# Side-chain edits in a nanobody against a mycobacterial DUF1330 protein

This site asks a binder to cover nonpolar helix and strand surfaces while accommodating the acidic side chains beside them, which are costly to strip of water. The target is a DUF1330 domain-containing protein from Mycobacteriaceae, and the binder is a nanobody.

Target sequence: MTELPDISGALNDFPADAPVQMVNLLKFKEPDGLDSYLQYGAGVAPLLERAGAKVRYGGSMPAVLLGEEAKPWWDVILIVEYPTPAAFLEMVTSEEYAAVHVHRAAALERGELIATSNWPLTA

Starting nanobody: QVQLQESGGGLVQAGGSLRLSCAVSGSDFNFAKEDWYRQAPGKQRELVASLILGRRTNYADSVKGRFTITRDNAKNTVYLQMNSLKPEDTAVYYCHALQFVFVTGAWTEEYWGQGTQVTVSS

Here is the predicted structure of the unmutated complex.
């Protein structure tokens, strides 16, 4: 079994003093997966605030307009910005996070967490 | 202010059909979950049908194959089509919604309608 990428190692290539945007692609279990995810959300909200993280985008009802698949595999996209990769790592390795993460794990049929770096866009 | 208003209830003979409507006002946002609940006299309120993230549906075992939840985005209205009605379907039916919010300390807000009576005579 191939292990998922080492979270710490995968973030080594990201600038240490710049924000990182975490793309969550989420497919919820039937029938109660969304309810479990909302329980996770309630528990993680104060941890996100303490980490300085911000939810930048949430979307649902994806449709493929161009692509090879007839429909997307995921239900929801959430983009959460952390002020640094270290802020993310401190949160997700904490005991407080482990206590709420069980609800995220119980919620998902499939999930991907993808780190990205922002393009320098100006107003 | 978000408001949910049910309509379409009434008296119907067993085996008949009704369509309930839940008109949503005061919101431009998609809801995480839109549900119908019902409560018969002396019983706890129970979930009947859910529309999850605008696409997936879930039903109580007692109504599977008879009830269908749908949404009309142009009218901002959720429907419950109830077919093959039985006397045990008699209840007040409530529209319910969970809205995503991303404010300090909360991820969702919950809204309830006032209810509409459905009575199925034998």
């Amino acid at each position: 079994m191939t292990e998922l990428p080492d979270i710490s190692g995968a973030l080594n290539d990201f600038p240490a003093d710049a924000p990182v945007q975490m793309v969550n692609l989420l497919k919820f279990k039937e029938p109660d997966g969304l309810d479990s995810y909302l329980q996770y959300g309630a528990g993680v909200a104060p941890l996100l605030e303490r980490a300085g993280a911000k939810v930048r985008y949430g979307g649902s009802m994806p449709a493929v307009l161009l692509g090879e698949e007839a429909k997307p595999w995921w239900d929801v996209i959430l983009i959460v910005e952390y002020p640094t990769p270290a802020a993310f790592l401190e949160m997700v390795t904490s005991e407080e996070y482990a206590a709420v993460h069980v609800h995220r794990a119980a919620a998902l049929e499939r999930g991907e967490l993808i780190a990205t770096s922002n393009w320098p866009l100006t107003a | 202010q978000v408001q949910l208003q049910e309509s379409g209830g009434g008296l119907v003979q067993a085996g008949g059909s009704l369509r309930l409507s839940c008109a949503v006002s005061g919101s431009d946002f998609n809801f995480a979950k839109e549900d119908w609940y019902r409560q018969a006299p002396g019983k706890q309120r129970e979930l009947v049908a859910s529309l999850i993230l605008g696409r997936r549906t879930n039903y109580a075992d007692s109504v599977k194959g008879r009830f269908t939840i749908t949404r009309d985005n142009a009218k901002n209205t959720v429907y419950l089509q109830m077919n093959s009605l039985k006397p045990e379907d008699t209840a007040v039916y409530y529209c319910h919604a969970l809205q995503f919010v991303f404010v300090t300390g909360a991820w969702t807000e919950e809204y309830w309608g006032q209810g509409t009576q459905v009575t199925v005579s034998s």

Numbering is sequential along each chain, with no antibody scheme applied. All structures and outcomes come from computational prediction, and none is confirmed by experiment.

In the starting design, which is the first baseline, CDR1 Lys33 forms a salt bridge with target Asp35. CDR2 lies against target Phe28, Leu34 and Met61, while CDR3 places Phe102 on target Val55 and Leu78, and Trp107 on target Tyr37, Gly41 and Val44.

## 1. I52T and L53K

The CDR2 mutant I52T/L53K ranks far worse than the baseline and is dropped. Binder Ile52 and Leu53 originally share target Leu34, with Leu53 also meeting target Phe28, Asp75 and Val76. The mutant has no reliable placement, plausibly because a hydroxyl and a charge suit this largely nonpolar patch poorly.

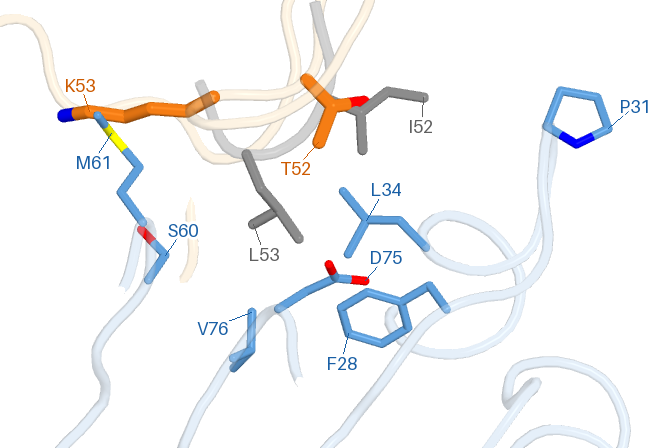
Binder edits L53K and I52T, with old side chains gray, new ones orange and target residues, including Phe28, Leu34 and Val76, blue. In every panel, a dashed line is a polar contact in that particular model; the description keeps to bonds found in a majority of the models.

## 2. R56S and T104S

R56S with T104S is computed to be favorable, and both edits carry forward. CDR2 Arg56 hydrogen-bonds to the target Phe28 backbone but lies near the like charge of target Lys27, whereas Ser56 bonds to target Glu30. In CDR3, Ser104 turns a marginal contact with target Glu49 into a hydrogen bond, and Trp107 gains target Leu48. Relieved repulsion and the new contacts may both contribute.

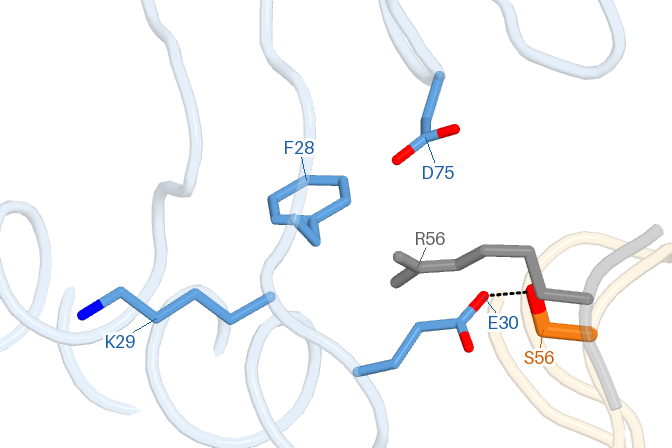
Binder edit R56S beside target Phe28, Lys29, Glu30 and Asp75.

## 3. N30L and L53Y

Combining N30L and L53Y is expected to reduce affinity greatly, so the baseline stands. CDR1 Asn30 only grazes target Ser60 and Met61, while binder Leu53 sits against target Phe28, Leu34 and Val76. No dependable complex is predicted. Tyrosine may be too bulky for the leucine's space, although N30L could share responsibility.

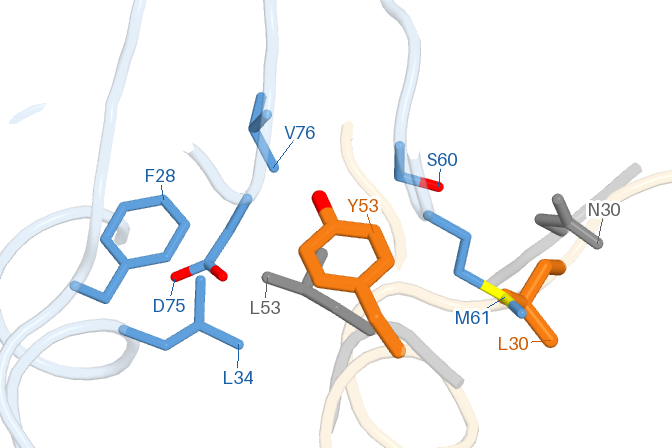
Binder edits L53Y and N30L with target Phe28, Leu34, Ser60, Met61 and Val76.

## 4. K33S and R55M

The K33S/R55M mutant is far inferior by the score and is not kept. Binder Lys33 supplies the salt bridge to target Asp35, and binder Arg55 hydrogen-bonds to the backbone of target Met61 and Pro62. Serine lacks the charge and methionine the side-chain donors, which may explain why the mutant's position on the target is uncertain.

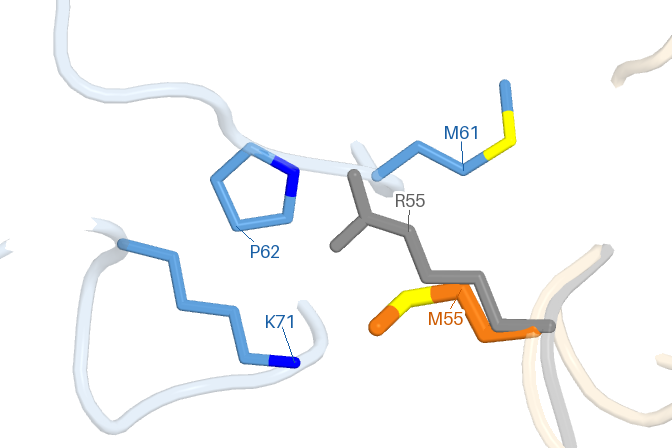
Binder edit R55M near target Met61, Pro62 and Lys71.

## 5. G54E and S104L

With G54E and S104L, the design ranks much worse, leaving the baseline unchanged. CDR2 Gly54 lies at the edge of target Met61, and CDR3 Ser104 bonds to target Glu49. The prediction yields no trustworthy arrangement. Leucine cannot keep that bond, and glutamate may be repelled by the acidic target surface around CDR2.

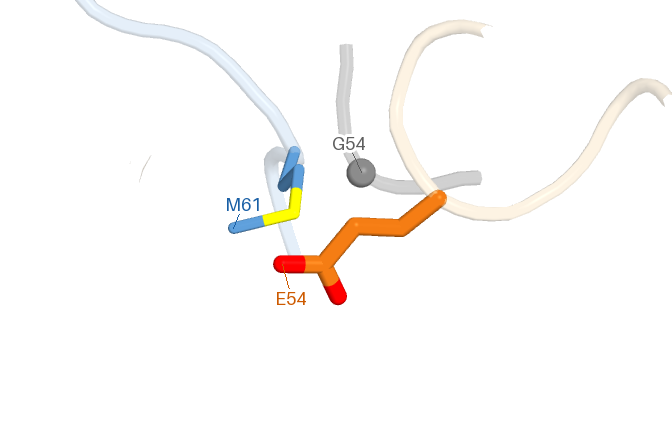
Binder edit G54E next to target Met61.

## 6. G54R and A106S

With G54R and A106S, the design ranks better and becomes the baseline. Binder Arg54 rests on target Met61, which glycine hardly reaches, while Ser106 has no stable partner. Binder Asn30 gains a hydrogen bond to target Ser60, and binder Leu98 and Phe100 pick up target Leu38 and Leu34, respectively. In exchange, binder Arg55 releases target Met61 and binder Leu53 releases target Leu34. Arginine's long, cationic side chain may suit a methionine in acidic surroundings, but its effect is not isolated.

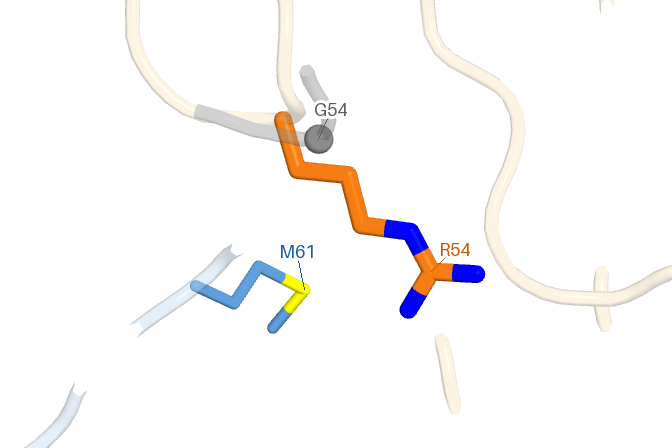
Binder edit G54R next to target Met61.

## 7. A32P and G105P

A32P plus G105P is expected to enhance affinity, and both edits are retained. CDR1 Pro32 brushes target Leu34 as alanine does, and binder position 105 shifts its light contact from target Glu49 to Ala42, Ala45 and Pro46. Binder Trp107 gains target Val55, while binder Ser104 loses its hydrogen bond. With so little direct contact, the prolines may act by restricting loop shape.

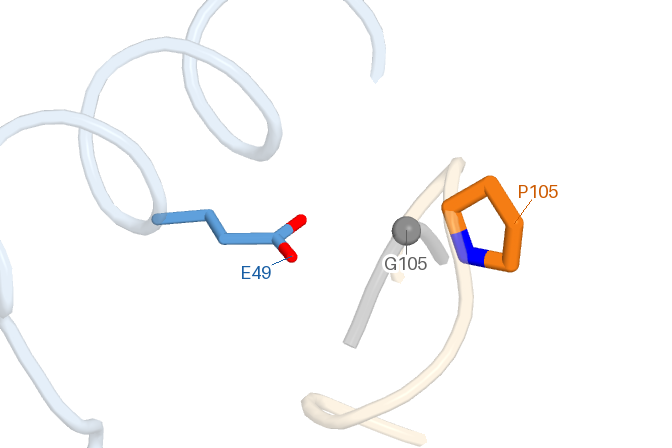
Binder edit G105P with target Glu49.

## 8. P32E and R55L

The pair P32E and R55L is computed to be strongly unfavorable and is discarded. Binder Arg55, although near target Lys27, now forms salt bridges with target Glu30 and Asp75; Leu55 merely skims target Lys71. Binder Glu32 acquires a hydrogen bond to target Ser60 as binder Asn30 loses its own. The missing charge pairing is a likely cost.

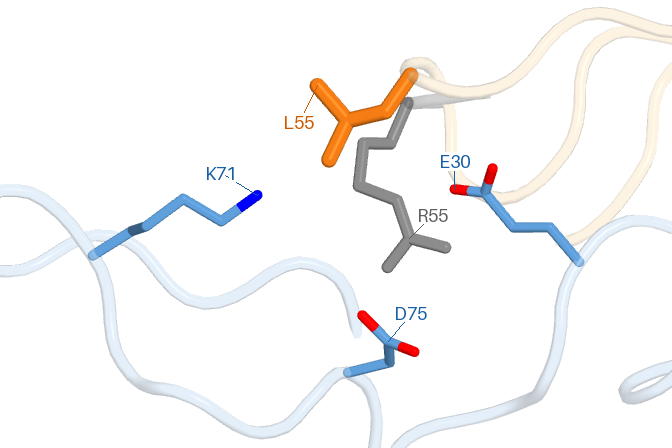
Binder edit R55L among target Glu30, Lys71 and Asp75.

## 9. L53S and N58S

L53S together with N58S ranks far worse, and the baseline holds. Binder Leu53 contacts target Phe28, Asp75 and Val76, and binder Asn58 leans on target Pro31. The mutant cannot be placed with confidence, perhaps because the serines are too short to fill these CDR2 sites.

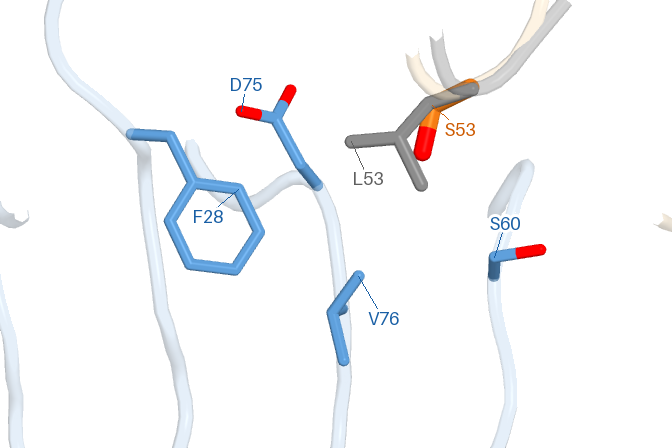
Binder edit L53S with target Phe28, Ser60, Asp75 and Val76.

## 10. K33R and S106F

Introducing K33R and S106F gives a mutant that is much inferior by the score and is set aside. Binder Arg33 preserves the salt bridge to target Asp35, and Phe106 covers target Gly41, Ala42 and Ala45, on a helix that serine only grazes. However, binder Asn30, Leu98 and Trp107 lose target Ser60, Leu38 and Tyr37, respectively, suggesting that the ring displaces the binder.

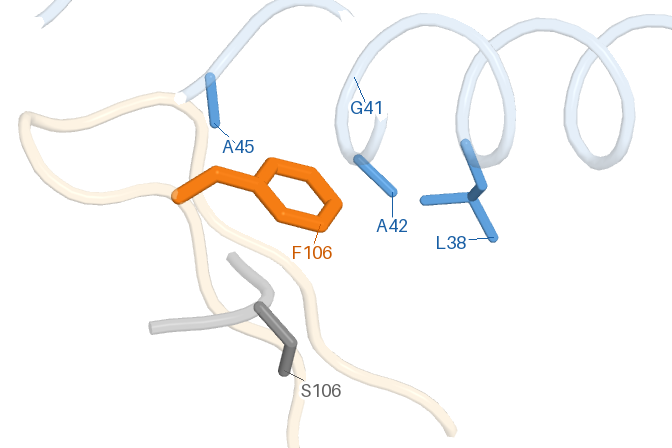
Binder edit S106F against target Leu38, Gly41, Ala42 and Ala45, with the old binder superimposed on the new pose.

## 11. N30D and S56D

N30D and S56D are expected to reduce affinity sharply, and neither is adopted. Binder Asp30 stays on target Met61 but lacks asparagine's hydrogen bond to target Ser60. Binder Asp56 presses a negative charge against target Glu30, which serine touches lightly, and the salt bridge from binder Lys33 disappears. Repulsion from the acidic site is a reasonable explanation.

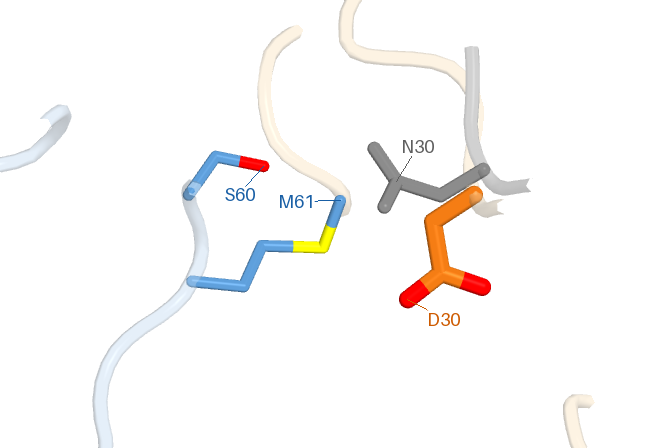
Binder edit N30D beside target Ser60 and Met61.

## 12. K33R and S106Y

The K33R/S106Y mutant ranks worse and does not replace the baseline. Binder Arg33 pairs with target Asp35 as lysine does, while Tyr106 makes no persistent contact. The penalty is milder than in mutant 10, a difference attributable to position 106, but the contacts do not explain the loss itself.

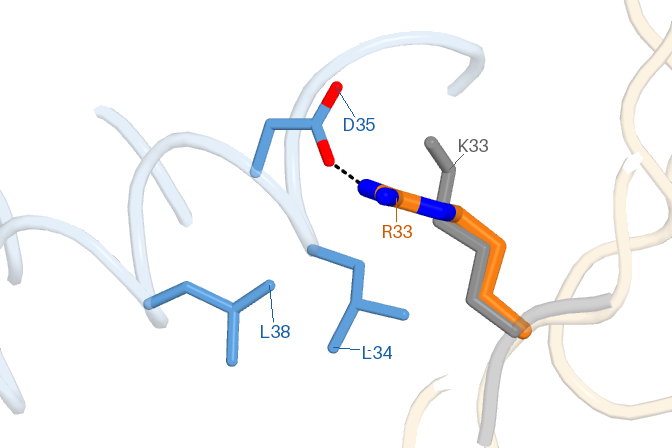
Binder edit K33R near target Leu34, Asp35 and Leu38.

## 13. I52L and P105I

I52L with P105I is computed to be highly unfavorable, so both edits are dropped. Binder Leu52 keeps isoleucine's contact with target Leu34, and Ile105 gives up proline's faint contact with the target helix. These small differences leave so large an effect unexplained, though lost CDR3 rigidity is a possibility.

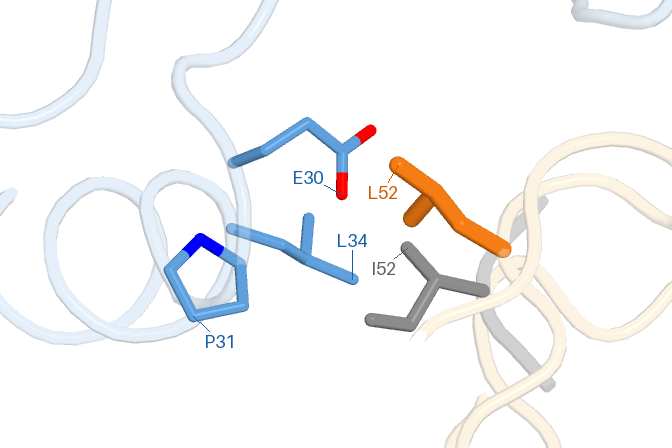
Binder edit I52L with target Glu30, Pro31 and Leu34.

## 14. F100Y and F102M

The CDR3 edits F100Y and F102M rank far worse, and the baseline remains. Binder Tyr100 retains target Leu34 and Leu38, but Met102 holds only target Val55 and loses target Leu78. The polar links from binder Asn30 and Lys33 also vanish, despite gains at binder Trp107 and Thr108. Flexible methionine may cover the target strands less well than a ring.

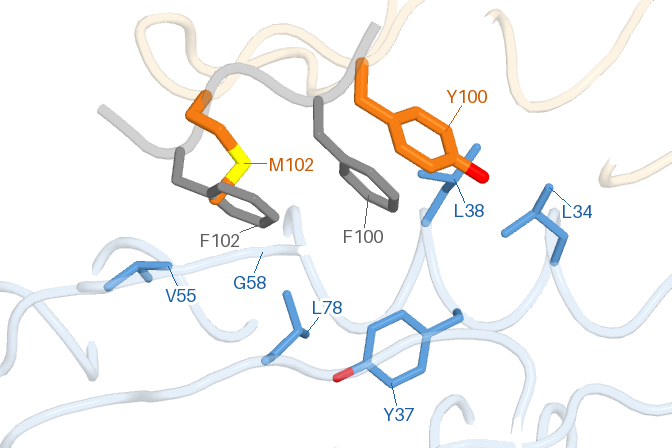
Binder edits F100Y and F102M with target Leu34, Leu38, Val55 and Leu78.

## 15. F100L and S106T

For F100L with S106T, a large reduction in affinity is expected, and the mutant is rejected. Binder Leu100 keeps target Leu38 but no longer reaches target Leu34, and Thr106 has no steady partner. Binder Asn30 and Trp107 also lose target Ser60 and Val55, respectively. Leucine may be too small to span the helix face.

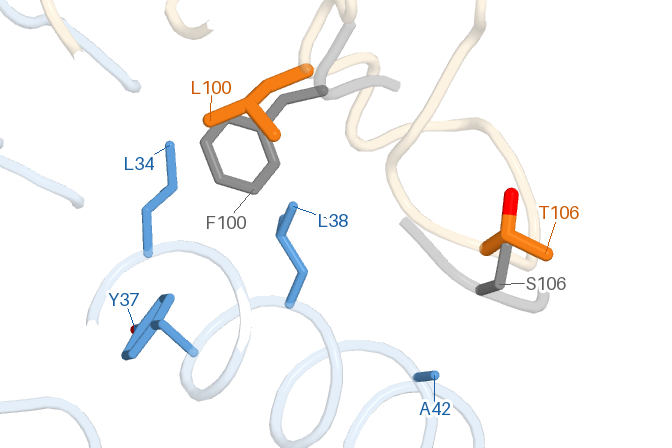
Binder edits F100L and S106T along target Leu34, Tyr37, Leu38 and Ala42.

## 16. I52F and L98T

The I52F/L98T mutant is superior by the score and becomes the baseline. Where isoleucine meets only target Leu34, binder Phe52 also covers target Pro31, Asp32 and Asp35. CDR3 Thr98 largely withdraws from target Leu38, and binder Trp107 gains target Leu78. The ring's broader coverage of the loop-to-helix junction probably outweighs the packing given up.

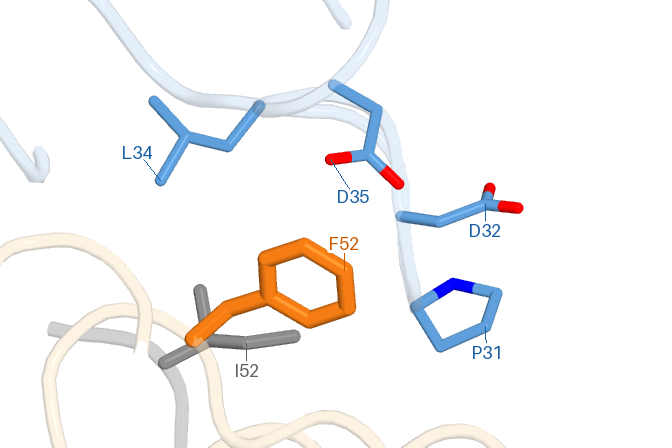
Binder edit I52F with target Pro31, Asp32, Leu34 and Asp35.

## 17. L53I and T98F

L53I combined with T98F is computed to be very unfavorable and is not carried forward. Binder Leu53 fits among target Phe28, Leu34, Asp75 and Val76, while Thr98 just reaches target Leu38. No credible binding geometry emerges for the mutant. Isoleucine's branching near the backbone, phenylalanine's bulk, or both may be responsible.

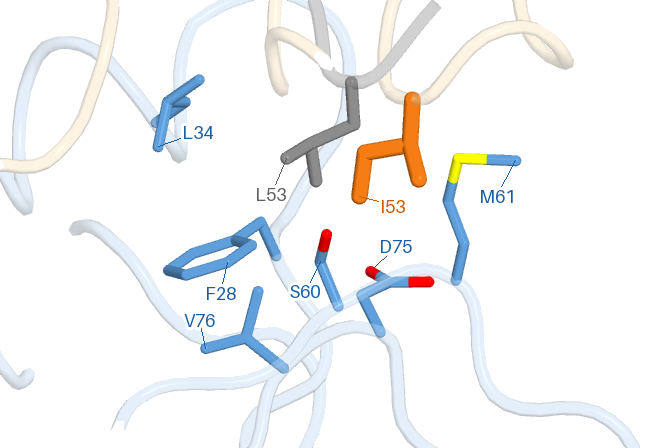
Binder edit L53I among target Phe28, Leu34, Asp75 and Val76.

## Final design and site preferences

Mutant 16 is the best design overall and ranks far better than the start. It carries A32P, I52F, G54R, R56S, L98T, T104S, G105P and A106S.

Final nanobody: QVQLQESGGGLVQAGGSLRLSCAVSGSDFNFPKEDWYRQAPGKQRELVASLFLRRSTNYADSVKGRFTITRDNAKNTVYLQMNSLKPEDTAVYYCHATQFVFVSPSWTEEYWGQGTQVTVSS

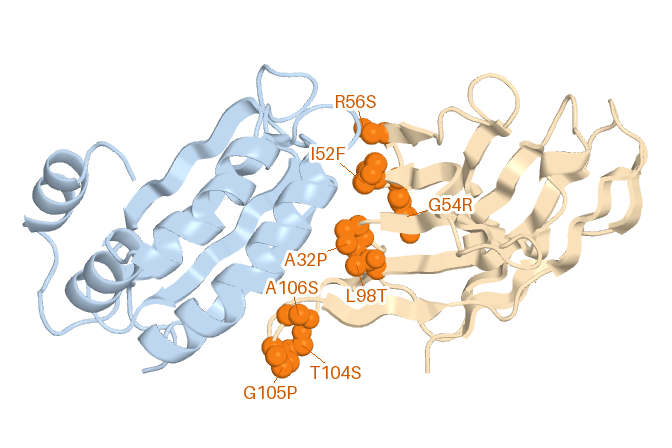
The whole final complex, with the target pale blue, the binder pale orange and side chains that differ from the start as orange spheres.

Because the edits come in pairs, preferences at single positions remain largely inferences. The predictions favor a nonpolar core. In CDR2, Phe52 covers the target around Pro31 and Leu34, and Leu53 sits against target Phe28 and Val76. In CDR3, Phe100 meets target Leu38, Phe102 meets target Val55 and Leu78, and the unedited Trp107 spans helix and strands.

Around this core, they favor cationic and neutral polar groups: binder Lys33 for target Asp35, binder Arg55 for target Glu30 and Asp75, and binder Arg54 over target Met61. Binder Asn30, Ser56 and Asn58 hydrogen-bond to target Ser60, Glu30 and Asp32, respectively, and binder prolines at 32 and 105 may steady the loops.

The predictions disfavor designs that replace binder Leu53, Phe100 or Phe102, remove the charge at 33 or 55, put acids at 30, 32, 54 or 56, or add an aromatic ring at 106.